# Interface substitutions in a minibinder against the Cas9 HNH domain

The starting design is a 63-residue minibinder that lays two helices against the HNH domain of *Neisseria meningitidis* Cas9.

Target sequence: SFKDRKEIEKRQEENRKDREKAAAKFREYFPNFVGEPKSKDILKLRLYEQQHGKCLYSGKEINLGRLNEKGYVEIDHALPFSRTWDDSFNNKVLVLGSENQNKGNQTPYEYFNGKDNSREWQEFKARVETSRFPRSKKQRILLQKFDEDGFKERNL

Starting binder: GYTLEQLFEILRKLIKLLERALRKLANVGPDDPNYERIIRNIRIDISAIIEAIRRIIEKIRSQ

Structure prediction before any mutation:
Amino acid sequence: SFKDRKEIEKRQEENRKDREKAAAKFREYFPNFVGEPKSKDILKLRLYEQQHGKCLYSGKEINLGRLNEKGYVEIDHALPFSRTWDDSFNNKVLVLGSENQNKGNQTPYEYFNGKDNSREWQEFKARVETSRFPRSKKQRILLQKFDEDGFKERNL
Amino acid sequence: GYTLEQLFEILRKLIKLLERALRKLANVGPDDPNYERIIRNIRIDISAIIEAIRRIIEKIRSQ
Repeated sequence: SFKDRKEIEKRQEENRKDREKAAAKFREYFPNFVGEPKSKDILKLRLYEQQHGKCLYSGKEINLGRLNEKGYVEIDHALPFSRTWDDSFNNKVLVLGSENQNKGNQTPYEYFNGKDNSREWQEFKARVETSRFPRSKKQRILLQKFDEDGFKERNL
Repeated sequence: GYTLEQLFEILRKLIKLLERALRKLANVGPDDPNYERIIRNIRIDISAIIEAIRRIIEKIRSQ
């Protein structure tokens, strides 16, 4: 427990440094942004860079100049929040709003016909694997089977 | 288990998701070649969100 607290504190400090770096980059990219950027605005830029400027679900390019435009991009729960109660960074991805109209209650594996090893699933998996996401996030996004009740209890 | 505060926060997020799903349902173009599939999937999502809301309310009431 003392060791666990130390590990939690280390991860918290690393996350703080990452947020500060992303916030500084946000100000550099959008010097004319009105007001203080919210956490969500900064997260969009962070995800944009980690995803190599592409929508995770479609692979289409995201126009950086439009990143702050209402409705252009969305931060989506890769595993549905209704099924997981997972609002963590590991479950959040950046997508074009136009490409997020019908995934809904589905995981990416379900949405892309992963059980049939579809071309769409293979392409999605490749985009996730080549992203700059941490390994734990890649594993979360690519889950094929999961225990919904166990997920909800872990996300307390 | 969840604190009452945590349960209300989950509920708030679920309500926000329901609003978004209803907005998406209202905005699906009838000329979209995938219209029926998109509508079906959004309705399934709405149903799942409503069930999740019901479960959270039950947990809140059991406190």

All structures and binding outcomes here are predictions from a modeled interface, not measurements.

On binder helix 1, Ile10, Lys13, Leu14 and Leu17 gather around target Phe81. Target Trp85 meets Ile10, Tyr2 of the N-terminal loop, and Ile56 and Lys59 of helix 2. Earlier turns of helix 2 run past target Asn102, Asn105 and Ser82. Throughout, residues numbered up to 63 are the binder's, and higher numbers are the target's. Each variant is made from and compared with the baseline, the best design so far.

## Around target Trp85 and Asp87

Variant 1 combines Y2W and I56M and ranks better than the starting design. Trp2 keeps the tyrosine's contact with target Trp85 and its hydrogen bond to the Lys152 backbone, while exchanging Leu156 for Asn155 as a neighbor. Met56, like isoleucine, rests against Trp85. The larger ring or the flexible methionine may fit this surface more closely. Both substitutions carry forward.

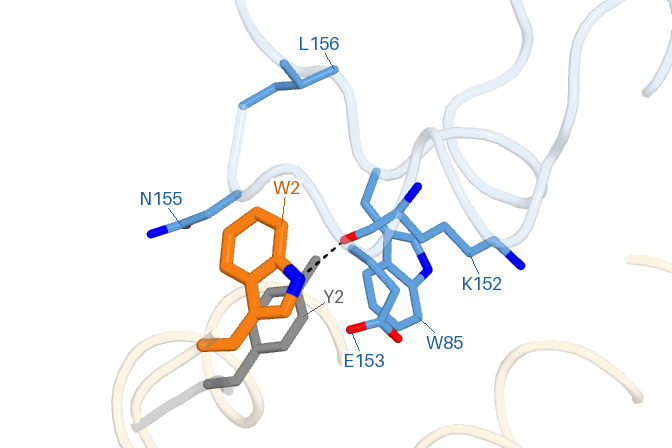
Y2W beside target Trp85, Lys152 and Asn155, with the old side chain gray, the new one orange and target residues blue. The close-ups each come from a single predicted structure, whose polar contacts are dashed; the text counts only contacts that most of the models share.

Variant 2, with E9Y, I49N and A52S, is expected to be a stronger binder. Glu9 had no stable partner, whereas Tyr9 lies against target Asp87 and hydrogen-bonds to it. The Ser52 hydroxyl adds hydrogen bonds to Trp85 and the Ser82 backbone, while position 49 still only grazes Ser82. Binder Arg55 gains a salt bridge to Asp149. These gains plausibly outweigh the hydrogen bonds that Lys24 and Asp45 lose to the target backbone. All three substitutions enter the baseline.

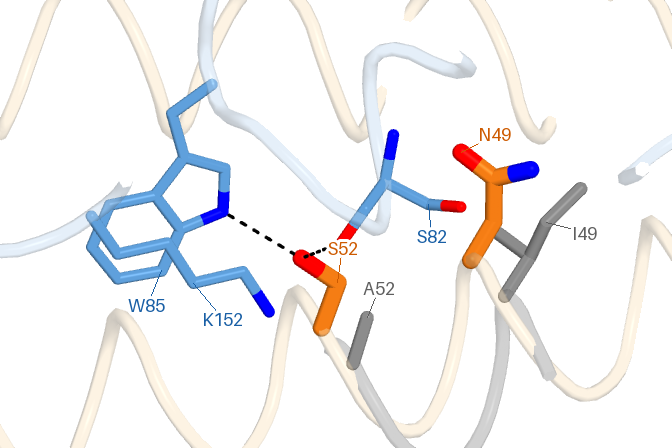
A52S and I49N with target Ser82, Trp85 and Lys152.

Variant 3 introduces W2I, Y9R and K13S, and it ranks worse. Ile2 touches target Leu156 but lacks the backbone hydrogen bond to Lys152. Arg9 finds no lasting partner, and Ser13 keeps Phe81 but cannot form lysine's salt bridge. Asp87 thus loses its links to positions 9 and 13, a plausible cause that is not isolated here. The baseline stands.

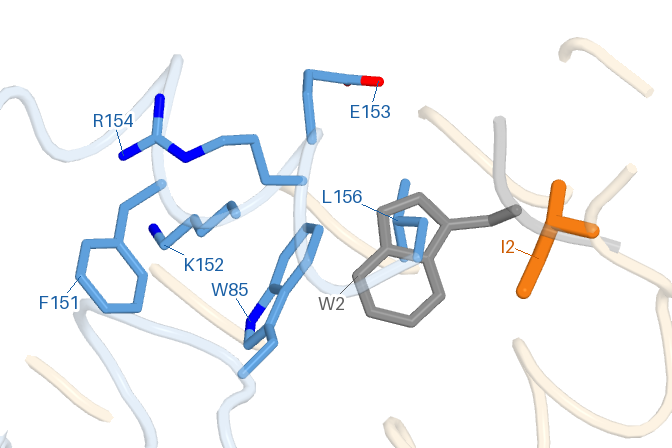
W2I near target Trp85, Lys152, Arg154 and Leu156.

With W2H, R20H and S52Q, variant 4 ranks about level with the baseline and is not kept. His2 gives up tryptophan's contacts, and His20 replaces a salt bridge to target Glu74 with a hydrogen bond. Gln52 still hydrogen-bonds to Trp85 and trades the Ser82 backbone bond for one to Lys152. New packing elsewhere, including binder Leu17 against His77, may offset the losses.

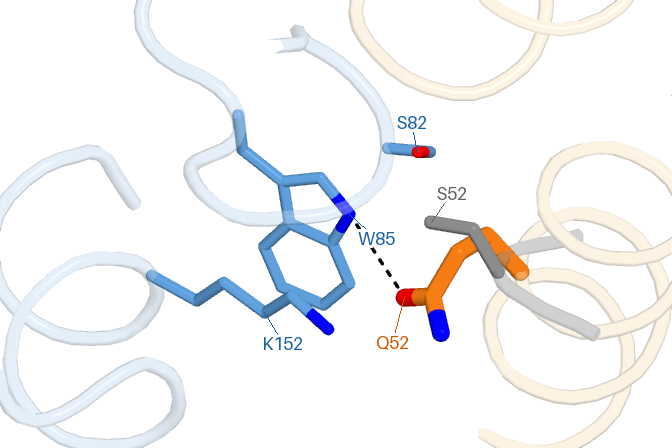
S52Q among target Ser82, Trp85 and Lys152.

Variant 5 makes the reversion W2Y alone, leaving the ranking essentially unchanged. Tyr2 preserves the hydrogen bond to the target Lys152 backbone, adds one to the Phe151 backbone, and extends its packing to Trp85 and Glu153. Either large aromatic ring appears adequate, and Trp2 stays.

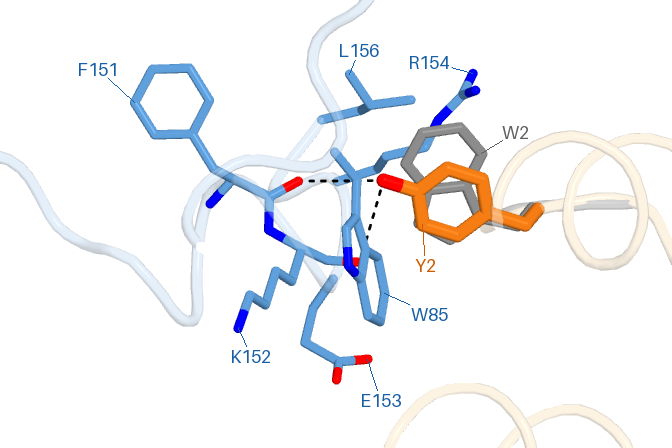
W2Y alongside target Trp85, Phe151, Lys152, Glu153 and Arg154.

## Along the helices, from target Asp87 to Asn105

Variant 6 pairs Y9N with N41L. It is expected to be a much weaker binder and is discarded. The shorter Asn9 loses target Asp87, and Leu41, having no polar side-chain group, loses the hydrogen bond to the Asn102 backbone. The binder shifts: Asn34 and Arg37 form new bonds around Asn102, while Trp2 and Ser52 lose their bonds to the target backbone. Removing polar anchors from both helices may account for the movement.

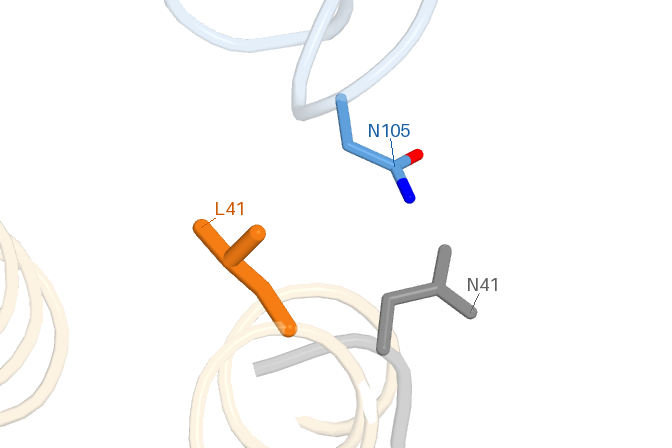
N41L near target Asn105, with the old binder superposed on the new pose.

For variant 7, carrying W2Y, K16R and R37K, predicted binding is about the same. Tyr2 again holds the target Lys152 backbone, and position 16 has no persistent contact before or after. Lys37 loses arginine's hydrogen bond to Asn102, suggesting that this bond is dispensable. None is retained.

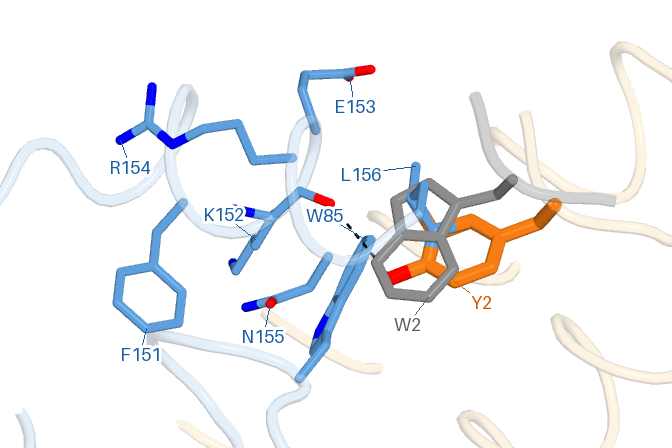
W2Y with target Trp85, Lys152, Asn155 and Leu156.

Variant 8 restores two starting residues through Y9E and S52A and ranks worse. Glu9 does not engage target Asp87, whose charge it shares. Ala52 still touches Ser82 but loses serine's hydrogen bonds, and binder Arg55 loses its bridge to Asp149. Because Asn49 remains, the result supports a benefit from Tyr9, Ser52 or both, and both stay in the baseline.

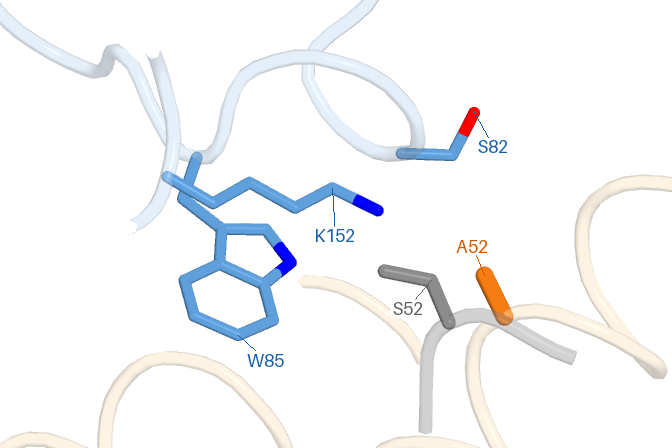
S52A next to target Ser82, Trp85 and Lys152.

The charge reversal K24D in variant 9 makes little difference to the ranking and is not adopted. Lys24 only brushes target Glu74 and Asn100 in the baseline, and Asp24 is similarly marginal at Gln101. This position seems too peripheral for its charge to matter much.

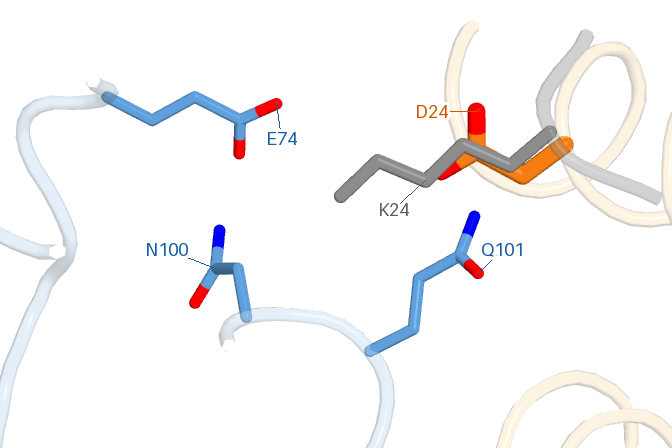
K24D with target Glu74, Asn100 and Gln101.

## The Phe81 patch and the target's C-terminal segment

Variant 10 contains G1S, K13M and A48T and ranks on a par with the baseline, which is kept. Ser1 loses glycine's backbone hydrogen bond to target Asn155. Met13 maintains contact with Phe81 without the Asp87 salt bridge, while Thr48 adds a hydrogen bond to Asn105. The effects may cancel, or each may be small.

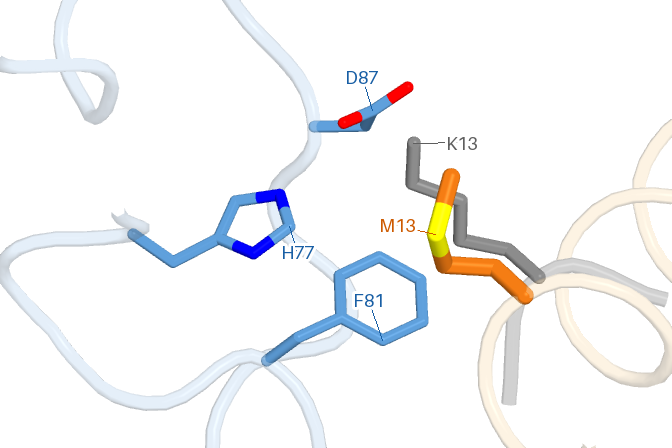
K13M beside target His77, Phe81 and Asp87.

Variant 11, the single substitution Q6E, is expected to be a slightly stronger binder. A hydrogen bond from Gln6 to target Asn155 gives way to a salt bridge from Glu6 to Arg154, and the binder's Gly1 backbone also bonds to that arginine. Adding a complementary charge with little change in shape probably explains the modest gain. Glu6 joins the baseline.

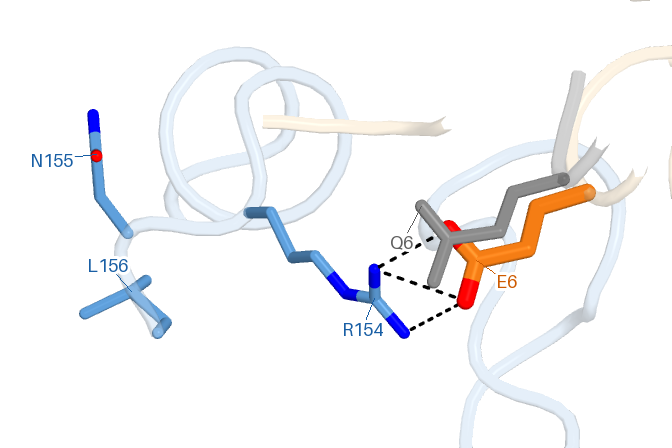
Q6E near target Arg154, Asn155 and Leu156.

In variant 12, L17E and A48S leave predicted binding much as it was, and neither is kept. Glu17 largely gives up leucine's packing against target Phe81, while Ser48 hydrogen-bonds to Ser82 and Asn105 where alanine only touched Asn105. These and other new polar contacts on helix 2 might compensate.

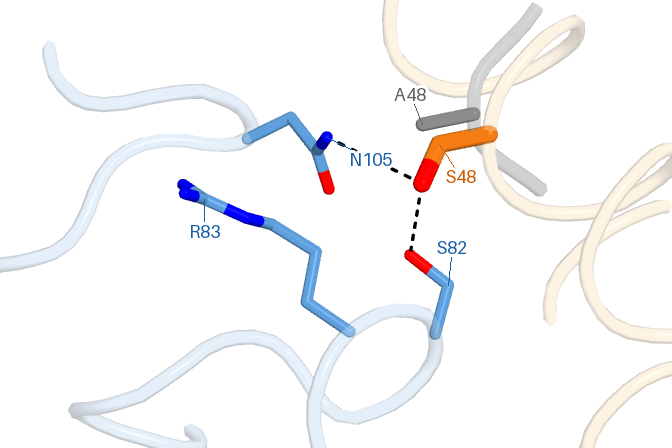
A48S with target Ser82, Arg83 and Asn105.

Variant 13 carries only L17D and ranks about the same, so Leu17 remains. The short carboxylate side chain scarcely reaches target Phe81, and binder Lys13 loses its bridge to Asp87, although Asp45 gains a hydrogen bond to the Asn105 backbone. The contacts do not clearly explain this tolerance, but Leu17 appears nonessential.

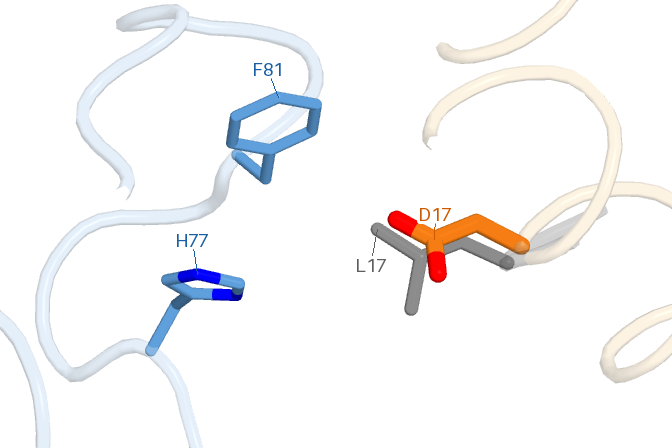
L17D beside target His77 and Phe81.

Variant 14 brings together K13I, R55E and K59R, with no appreciable change in rank. Ile13 still touches target Phe81 and Asp87 but forms no salt bridge. Glu55 exchanges arginine's bridges to Asp149 and Glu153 for one to Lys152, formerly a nearby like charge. Arg59 keeps Trp85 and Glu153 and adds a hydrogen bond to the Lys152 backbone. This mixed-charge surface seems to accept either sign at position 55. The baseline is unchanged.

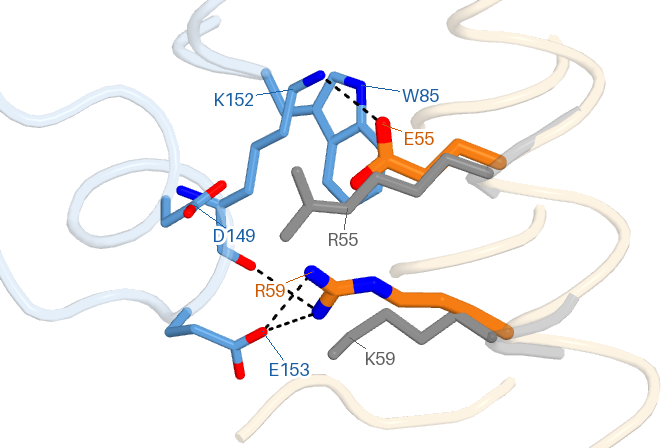
R55E and K59R with target Trp85, Asp149, Lys152 and Glu153.

## The complete interface

The best design is variant 11, which carries Y2W, Q6E, E9Y, I49N, A52S and I56M. It ranks far better than the starting design, and its interface is predicted with confidence.

Final binder: GWTLEELFYILRKLIKLLERALRKLANVGPDDPNYERIIRNIRIDISANIESIRRMIEKIRSQ

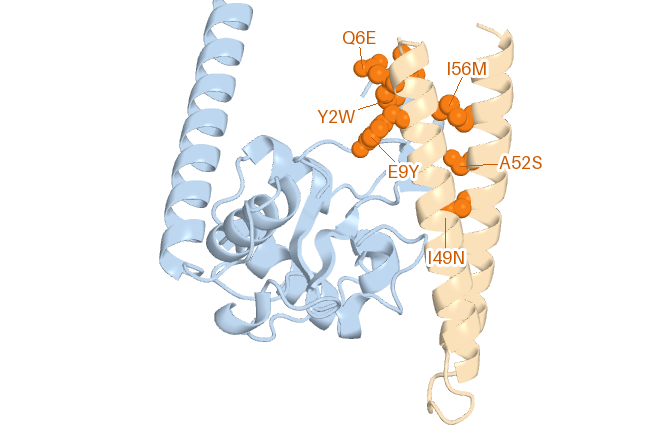
The final complex, with the target pale blue, the binder pale orange and side chains that differ from the start as orange spheres.

The predictions favor a nonpolar center over target Phe81 and Trp85, edged by well-placed polar groups. Binder Ile10, Leu14 and Met56 supply much of that center, although the first two are never varied and Met56 is never tested alone. At position 2, tryptophan and tyrosine serve about equally.

At the edges, the favored combination is Tyr9 against target Asp87, a hydrogen-bonding side chain such as serine at position 52 beside Ser82 and Trp85, and Asn41 on the Asn102 backbone. Evidence for these comes from grouped substitutions. Only the slight benefit of an acidic residue at position 6, facing Arg154, is isolated.

Positions 17, 24, 48 and 55 tolerate the changes tried, and position 13 accepts methionine or isoleucine, so an individual salt bridge or added hydrogen bond need not move the ranking. The main thing to avoid is losing Tyr9 together with another polar contact. Every such variant ranks worse, and the largest predicted loss comes when Asn41 is also replaced by leucine.